Designing an antibody Fv against 4a-hydroxytetrahydrobiopterin dehydratase

The target is 4a-hydroxytetrahydrobiopterin dehydratase from Thermoactinomycetaceae: MKLSRREIENTLARFPGWRWENEALVKTFSFPAYMDGVHFAVRVAEEAERHDHHPDMLISYRNVTVTCTTHDTGGVTQRDVALIERIEQLMQS

The starting binder, with VH and VL each numbered sequentially: VH: EVQLVQSGAEVKKPGESLKISCKGSGYNFAISFIGWVRQMPGKGLEWMGIIDPFDSDTRYSPSFQGQVTISADKSISTAYLQWSSLKASDTAMYYCARLNRLKNAYEFWGQGTLVTVSS VL: DIVMTQSPDSLAVSLGERATINCKSSQSESLRLLLSMFLAWYQQKPGQPPKLLIYWGSTRASGVPDRFSGSGSGTDFTLTISSLQAEDVAVYYCQQMLLLLATFGQGTKVEIK

Structure prediction before any mutation:
């Protein structure tokens, strides 16, 4: 079920650096080297496979932009929130 | 300092149950995967499985699926490996190891628990 | 199931000489070009737990001497010890981990000739 504006605002308060843009949750992650970003993207892809919920990812030089949305609802759902929590845990390792 | 401290050596008889432990400290245990590895006497390393303590998602090597149970208790930062009925062939050294998720590799290892199963 | 096959099973090398250990993955899927990203090497000295040497196929873990290097392409990977030291006597294992499922090679014992 698509989240309300209030629910999305509460989510963004929990996850610094994520933004609500074009019906998606978006964050750009920066790395010291291009290949560090590629390795991060691979770990995100593995989490996506584990949870059967897949974000868009754009690797631009030393940056990886992750865009999470639930396409069949046209917006952000609890599945997107769960995925960004897992992605943030990768950065804490 | 990241440490994994395993429970002490065990001497058991076939058919007995056993639960060995791996206590992590110096890092956030609740979000760090723990793997288990068997090494039979004079043999190589065998990956047994892995657990995500965050949600208890557990994956097993096909060779160990149904043979052991991997679990974790986040409240005491401890992972477990357990058998309901030991066999002599379970005699081995057992290691726990913490996965560094980004490196996709086991960066920190416990000291090992020697399990001896004999009649 | 992925099988990781190492060669040789044991290797005797003179102090200061090059030691080369090979590892082959049974993975035959379209991911062959990226398989090194899932590849690690471990050292296990007698009576000790394993120690991570190399991750991502070629990146040395913290504290690992420069004489250790990892390389590879496709399904074939190599650990090289450029100048063997006495403290390098150990068993070396490759490991591949994909989607959290891991497999170790059978190990290669390195000894002083």
């Amino acid at each position: 079920m698509k989240l309300s504006r209030r629910e999305i605002e509460n989510t963004l308060a929990r996850f610094p650096g994520w933004r609500w843009e074009n019906e998606a949750l978006v964050k750009t992650f920066s790395f010291p080297a291009y290949m560090d970003g590629v390795h991060f993207a691979v770990r995100v892809a593995e989490e996506a496979e584990r949870h059967d919920h897949h974000p868009d990812m754009l690797i631009s030089y030393r940056n990886v932009t992750v865009t999470c949305t639930t396409h069949d609802t046209g917006g952000v759902t609890q599945r997107d929130v769960a995925l960004i929590e897992r992605i943030e845990q990768l950065m804490q390792s | 300092e990241v440490q994994l401290v395993q429970s002490g050596a065990e001497v058991k008889k076939p058919g007995e149950s056993l639960k060995i432990s791996c206590k992590g400290s110096g890092y956030n245990f609740a979000i760090s995967f723990i793997g288990w590895v068997r090494q039979m006497p004079g043999k190589g390393l065998e990956w047994m499985g892995i657990i995500d303590p965050f949600d208890s998602d557990t994956r097993y090597s096909p060779s160990f699926q149904g043979q052991v149970t991997i679990s974790a208790d986040k409240s005491i930062s401890t992972a477990y490996l357990q058998w309901s009925s030991l066999k002599a062939s379970d005699t081995a050294m057992y290691y726990c190891a913490r996965l560094n998720r980004l490196k996709n590799a086991y960066e920190f290892w416990g000291q090992g628990t020697l399990v001896t199963v004999s009649s | 199931d992925i099988v990781m096959t190492q060669s040789p099973d044991s290797l005797a090398v003179s102090l200061g000489e090059r030691a080369t250990i090979n590892c082959k993955s049974s993975q035959s899927e379209s991911l062959r070009l990226l398989l090194s990203m899932f590849l690690a090497w471990y050292q296990q000295k007698p009576g000790q737990p394993p120690k991570l040497l190399i991750y991502w196929g070629s990146t040395r873990a913290s504290g690992v001497p420069d004489r250790f290097s990892g390389s590879g392409s496709g399904t074939d990977f190599t650990l090289t010890i450029s100048s063997l030291q006495a403290e390098d006597v150990a068993v070396y294992y490759c490991q591949q981990m994909l989607l959290l499922l891991a497999t170790f090679g059978q190990g290669t014992k390195v000894e002083i000739k």

Every structure and binding outcome here is computed, and none has been measured.

What happens when VH P53V and F54Y in CDR-H2 are combined with VH N100T in CDR-H3?

Prediction: The modelled interaction gets much stronger, and this becomes the working design. VH Tyr54 keeps the old ring's packing against target Arg86 and Gln89, while its hydroxyl adds a hydrogen bond to Glu85. VH position 53 still makes no steady contact, and position 100 only grazes target Ser93, though neighbouring VH Arg101 gains a backbone hydrogen bond there. The tyrosine is a plausible contributor, but the three mutations share the credit.

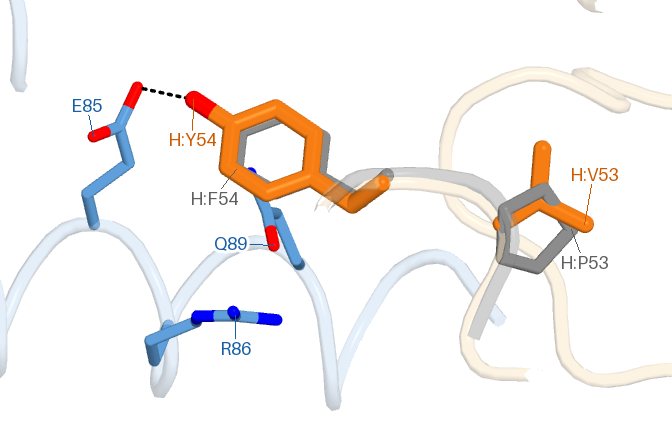
VH F54Y and P53V near target Glu85, Arg86 and Gln89, with old side chains gray, new ones orange and target residues blue. In every panel, a dashed line is a polar contact in that particular model; a bond that most other predictions lack is treated as absent in the text.

How does the design respond to VH R59K in CDR-H2 and VL L98D in CDR-L3?

Prediction: Predicted affinity falls, so neither is kept. Lysine, like arginine, leaves a positive charge beside target Arg50. VL Asp98 puts a negative charge near target Glu46, which leucine only brushed, and VL Leu99 loses its backbone hydrogen bond to that glutamate. The pair seems to add a repulsion without relieving the existing one.

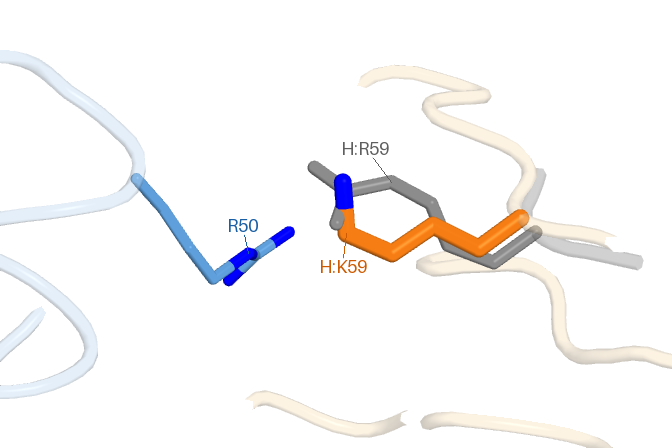
VH R59K beside target Arg50.

What about two aromatic rings, VH R59W and L102F, together with an acid, VL L100E?

Prediction: Predicted binding is much weaker, and the working design stands. VH Trp59 replaces a like charge with packing on target Arg50, but VL Glu100 gives up leucine's packing there and forms no salt bridge. In CDR-H3, VH Phe102 reaches target Phe31 and Asp36 while leaving Leu90. VH Asp55 also loses its salt bridge to target Arg86, so the larger side chains may disturb the overall fit.

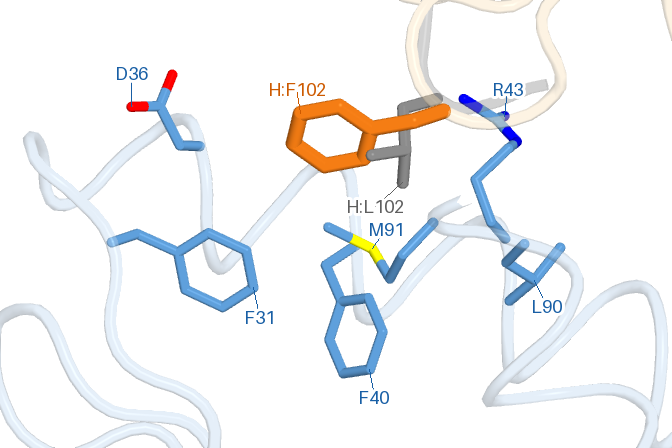
VH L102F among target Phe31, Asp36, Phe40, Leu90 and Met91.

Suppose two hydrophobic residues turn polar, through VH I31T in CDR-H1 and VL L99R in CDR-L3. What follows?

Prediction: The pair is expected to hurt and is dropped. VH Thr31 still rests on target Gln89 and trades packing on Gln92 for a hydrogen bond. VL Arg99 keeps the backbone bond to target Glu46, but loses leucine's packing without gaining a salt bridge. The new polar contact may not repay the lost packing.

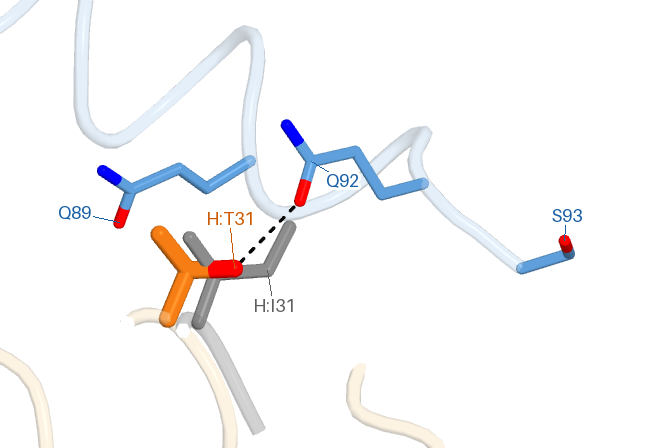
VH I31T near target Gln89, Gln92 and Ser93.

What comes of pairing VH D52G in CDR-H2 with VH N104Y in CDR-H3?

Prediction: Predicted affinity falls sharply, and both are discarded. In the working design, VH Asp52 forms salt bridges with target Arg50 and Arg86, and VH Asn104 lies against target Arg43. The mutant cannot be placed reliably on the target, so its contacts are unknown. Removing an acid from between arginines is a likely cost, though the bulky tyrosine could also matter.

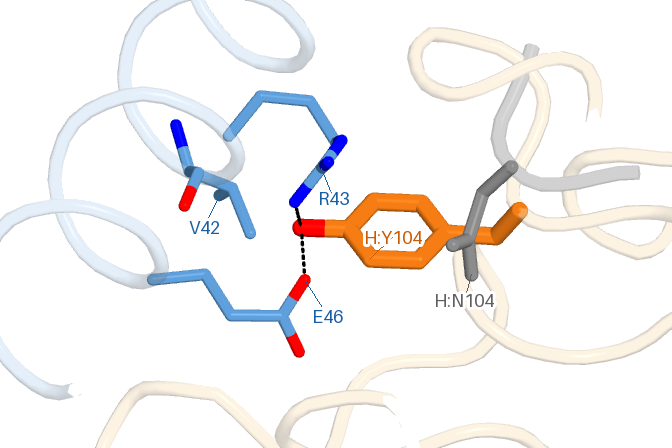
VH N104Y with target Val42, Arg43 and Glu46.

Which way does the design move with VH I31R and, in CDR-L2, VL W56L?

Prediction: The modelled interaction gets much weaker, so neither goes forward. VH Arg31 gains a salt bridge to target Glu85 and a backbone bond to Gln89, but leaves Gln92, while VH Tyr54 slips off target Gln89. VL Leu56 still meets target His39, though without tryptophan's broad ring. Even an attractive new salt bridge can come with a poorer overall result.

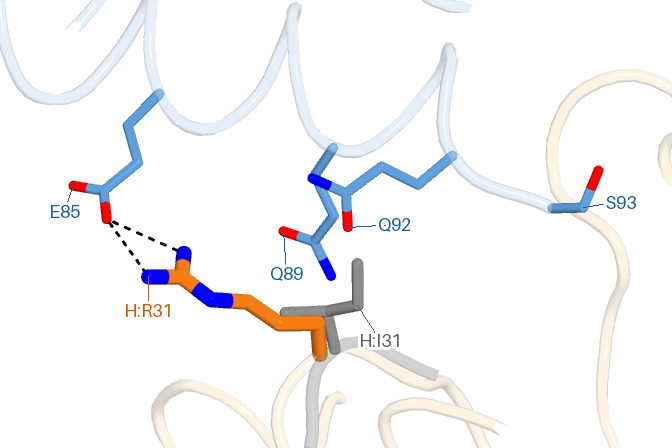
VH I31R near target Glu85, Gln89 and Gln92.

VH R101K preserves a positive charge, and VL L99F preserves a hydrophobic side chain. How do they fare?

Prediction: They are expected to hurt badly and are set aside. VH Lys101 retains the salt bridge to target Glu47 and touches Leu90, but loses arginine's packing and backbone bond with Ser93. It also escapes the like charges of target Arg43 and Arg50. VL Phe99 keeps its hold on target Glu46 and adds Glu49. These contacts do not readily explain so large a loss.

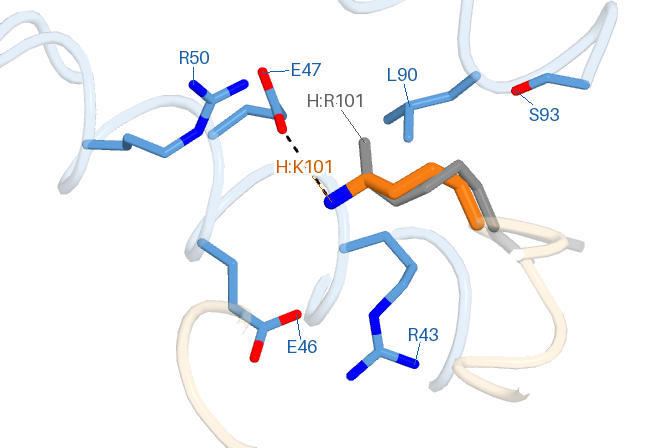
VH R101K among target Arg43, Glu47, Arg50, Leu90 and Ser93.

What if VH Y54F and T100N restore two starting residues while VH Val53 stays?

Prediction: Predicted binding is weaker, so VH Tyr54 and Thr100 remain. Without the hydroxyl, VH Phe54 has no hydrogen bond to target Glu85, and it also loses contact with Gln89. VH position 100 skims target Ser93 either way, but the backbone bond from VH Arg101 disappears. This round suggests that at least one of the two reversed mutations is useful, without telling which.

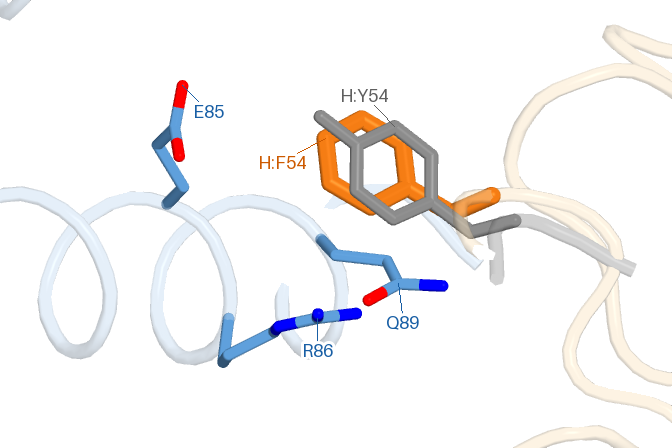
VH Y54F beside target Glu85, Arg86 and Gln89.

What do VL S30E and M37S, both in CDR-L1, do?

Prediction: Predicted affinity rises, and both join the working design. VL Met37 simply packed against target His39 and Val42. Serine keeps those contacts and adds hydrogen bonds to target His39 and Arg43, including a backbone bond to the latter. A small hydroxyl-bearing residue seems to suit this partly polar stretch of helix. VL position 30 has no steady contact before or after, although an indirect contribution is possible.

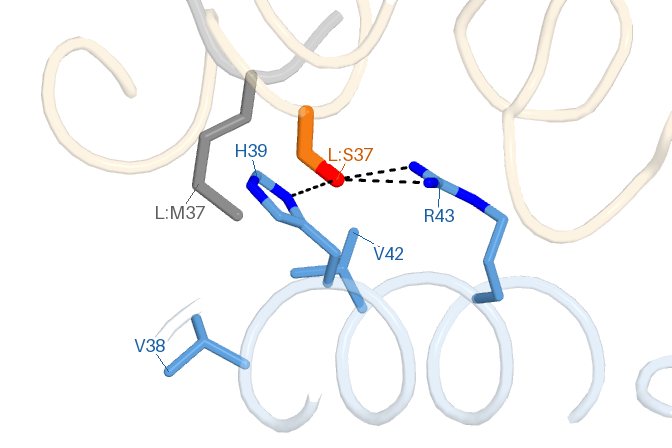
VL M37S with target Val38, His39, Val42 and Arg43.

What is the effect of introducing hydroxyls with VH F33Y in CDR-H1 and VH L102S?

Prediction: The modelled interaction weakens greatly, and the pair is rejected. VH position 33 only brushes the target with either ring. VH Leu102 had packed against target Phe40, whereas serine merely skims Arg43 and Leu90. Losing that hydrophobic contact is the likelier explanation, though the mutations are not tested separately.

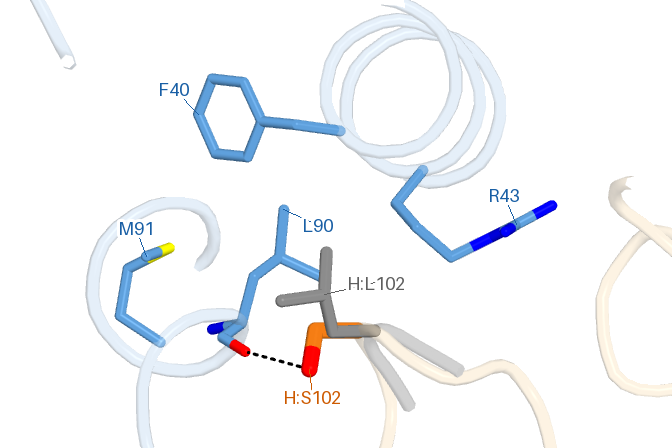
VH L102S near target Phe40, Arg43, Leu90 and Met91.

How do three smaller side chains, from VH Y54H, VH T100A and VL S37A, compare?

Prediction: Predicted affinity drops steeply, leaving the working design as it was. VH His54 stays on target Arg86 but loses Glu85 and Gln89. VL Ala37 keeps only the backbone bond to target Arg43, and VH Ala100, like threonine, hardly meets target Ser93. The loss of the tyrosine and serine hydrogen bonds probably contributes.

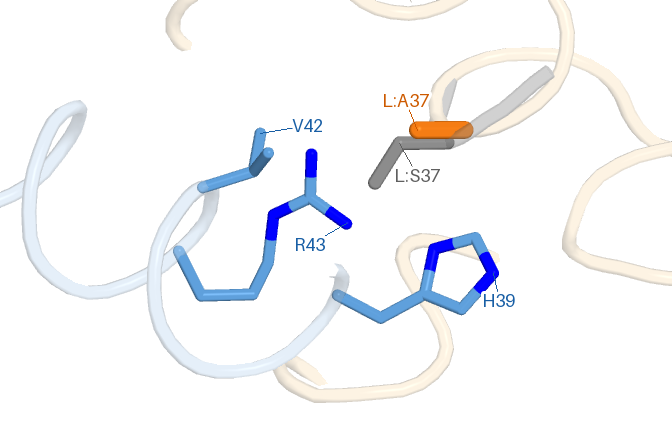
VL S37A beside target His39, Val42 and Arg43.

Where do VL L33P in CDR-L1 and VL L98Y in CDR-L3 lead?

Prediction: They are expected to help, and both are carried forward. VL Tyr98 lies against target Glu46, which leucine scarcely reached, so the larger neutral ring may fill a gap. VL Pro33, like the leucine before it, has no lasting contact, but could influence loop shape. Elsewhere, target Gln89 trades packing with VH Ile31 for a backbone hydrogen bond, and gains a bond to VH Asp52 and packing with VH Phe33.

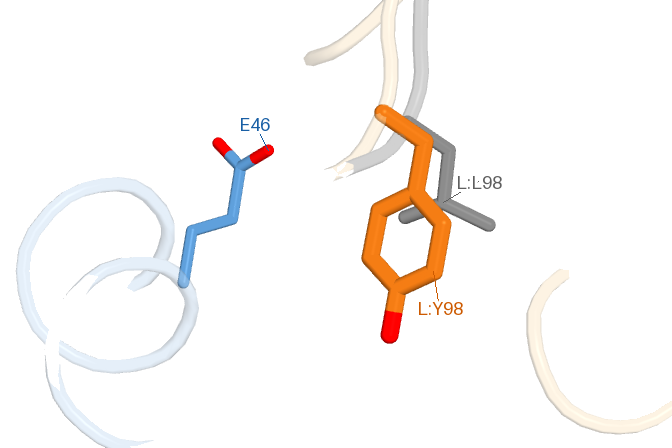
VL L98Y next to target Glu46.

What happens when two charges are removed by VH D57T in CDR-H2 and VH R98Y in CDR-H3?

Prediction: Predicted binding is about the same, and the working design is retained. VH Thr57 gives up aspartate's salt bridge to target Arg50, while VH position 98 stays marginal, near target Ser93. The previous round's rearrangement around target Gln89 is undone. The salt bridge may be dispensable, unless the tyrosine offsets its loss.

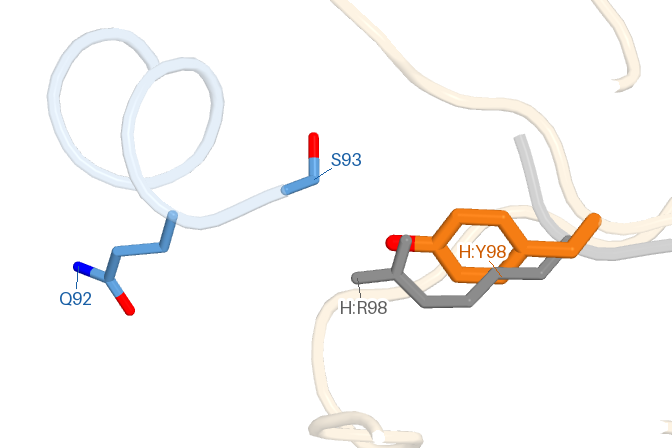
VH R98Y near target Gln92 and Ser93.

How does the combination of VH R98T, VL W56V and VL Y98N turn out?

Prediction: It is expected to hurt considerably and is not adopted. VL Val56 keeps target His39 but loses tryptophan's contact with Asp36, and VL Asn98 only grazes target Glu46, where tyrosine had packed. VH Thr98 loses an already faint contact, and VH Leu102 comes off target Phe40. Shrinking both VL aromatics plausibly leaves the target helix less well covered.

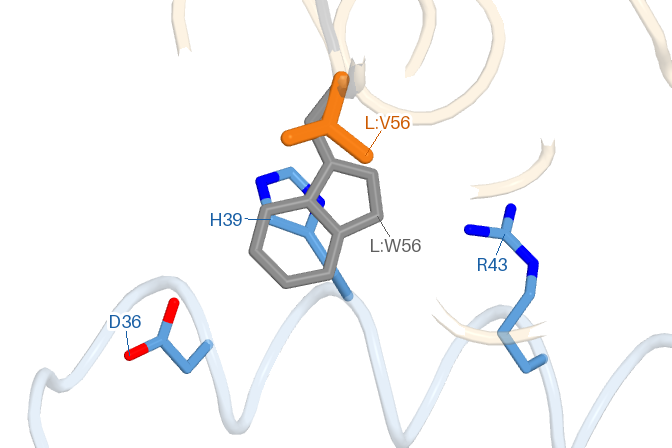
VL W56V with target Asp36, His39 and Arg43.

What results from VH I31H and R98N alongside VL W56R?

Prediction: Predicted binding is far weaker, and none is kept. Beforehand, VH Ile31 engages target Gln89 and Gln92, VH Arg98 sits at the fringe, and VL Trp56 covers target Asp36 and His39. The new complex is too uncertain to read contacts from, so lost hydrophobic packing is only a possible cause.

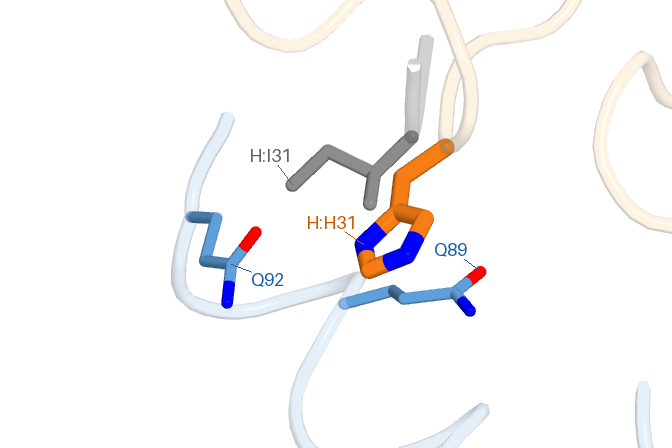
VH I31H beside target Gln89 and Gln92.

What does a charge reversal, VH R101E, bring when joined by VH L102Y and VL W56R?

Prediction: Predicted affinity falls a long way, and all three are left behind. VH Arg101 sits near target Arg43 and Arg50, which might seem to invite an acid, but it also forms salt bridges with Glu46 and Glu47, which could repel one. The other mutations replace VH Leu102, on target Phe40 and Leu90, and the VL tryptophan on target His39. No dependable arrangement emerges to separate these effects.

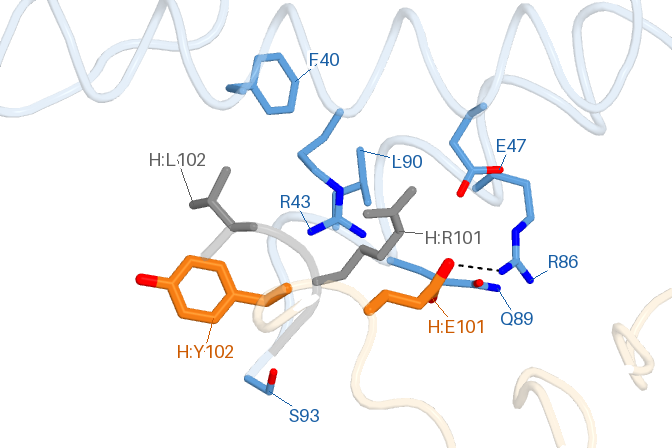
VH R101E and L102Y among target Phe40, Arg43, Glu47 and Leu90.

What if one chain gains a tyrosine and the other loses one, through VH N104Y and VL Y98N?

Prediction: The modelled interaction is much weaker, so the working design holds. VH Tyr104 keeps asparagine's contact with target Arg43 and adds packing and a hydrogen bond to Glu46. VL Asn98 loses touch with that glutamate, and target Gln89 loses its bonds to VH Ile31 and Asp52. Reaching the glutamate from VH apparently does not make up for these losses.

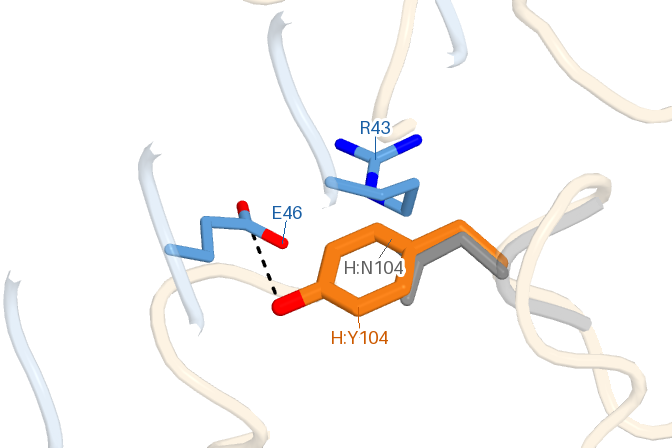
VH N104Y near target Arg43 and Glu46.

The best design overall carries VH P53V, F54Y and N100T with VL S30E, L33P, M37S and L98Y. Its predicted binding is much stronger than that of the start, and its interface is modelled with confidence.

Its sequence: VH: EVQLVQSGAEVKKPGESLKISCKGSGYNFAISFIGWVRQMPGKGLEWMGIIDVYDSDTRYSPSFQGQVTISADKSISTAYLQWSSLKASDTAMYYCARLTRLKNAYEFWGQGTLVTVSS VL: DIVMTQSPDSLAVSLGERATINCKSSQSEELRPLLSSFLAWYQQKPGQPPKLLIYWGSTRASGVPDRFSGSGSGTDFTLTISSLQAEDVAVYYCQQMYLLLATFGQGTKVEIK

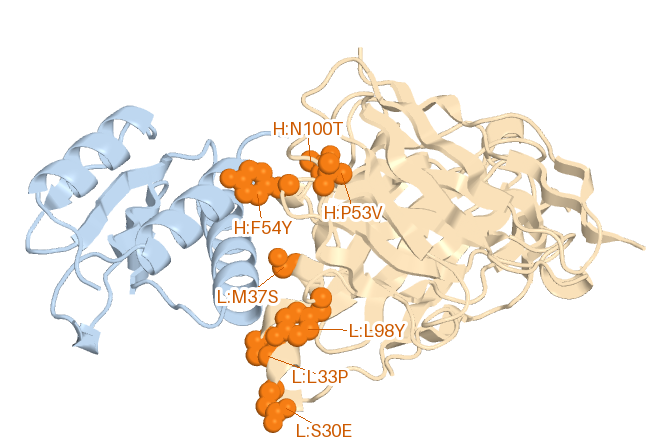
The whole final complex, with the target pale blue, the binder pale orange and side chains that differ from the start as orange spheres.

On this charged, mostly helical surface, the predictions favor matched charges: acids at VH 52 and 55 facing the target's Arg50 and Arg86 patch, and arginine at VH 101 facing target Glu46 and Glu47. They favor hydroxyls with a partner in reach, namely VH Tyr54 at target Glu85 and VL Ser37 at target His39 and Arg43. For packing, they favor leucine at VH 102 on target Phe40 and Leu90, isoleucine at VH 31 by target Gln92, tryptophan at VL 56 over target Asp36 and His39, and VL Tyr98 and Leu99 against target Glu46.

The predictions disfavor designs that put an acid at VL 98, shrink the VL aromatics, remove VH Asp52, enlarge VH Asn104, make VH Leu102 aromatic or small and polar, or replace VH Arg101, even with lysine. Since every round changes several residues, each of these preferences is an inference from combinations.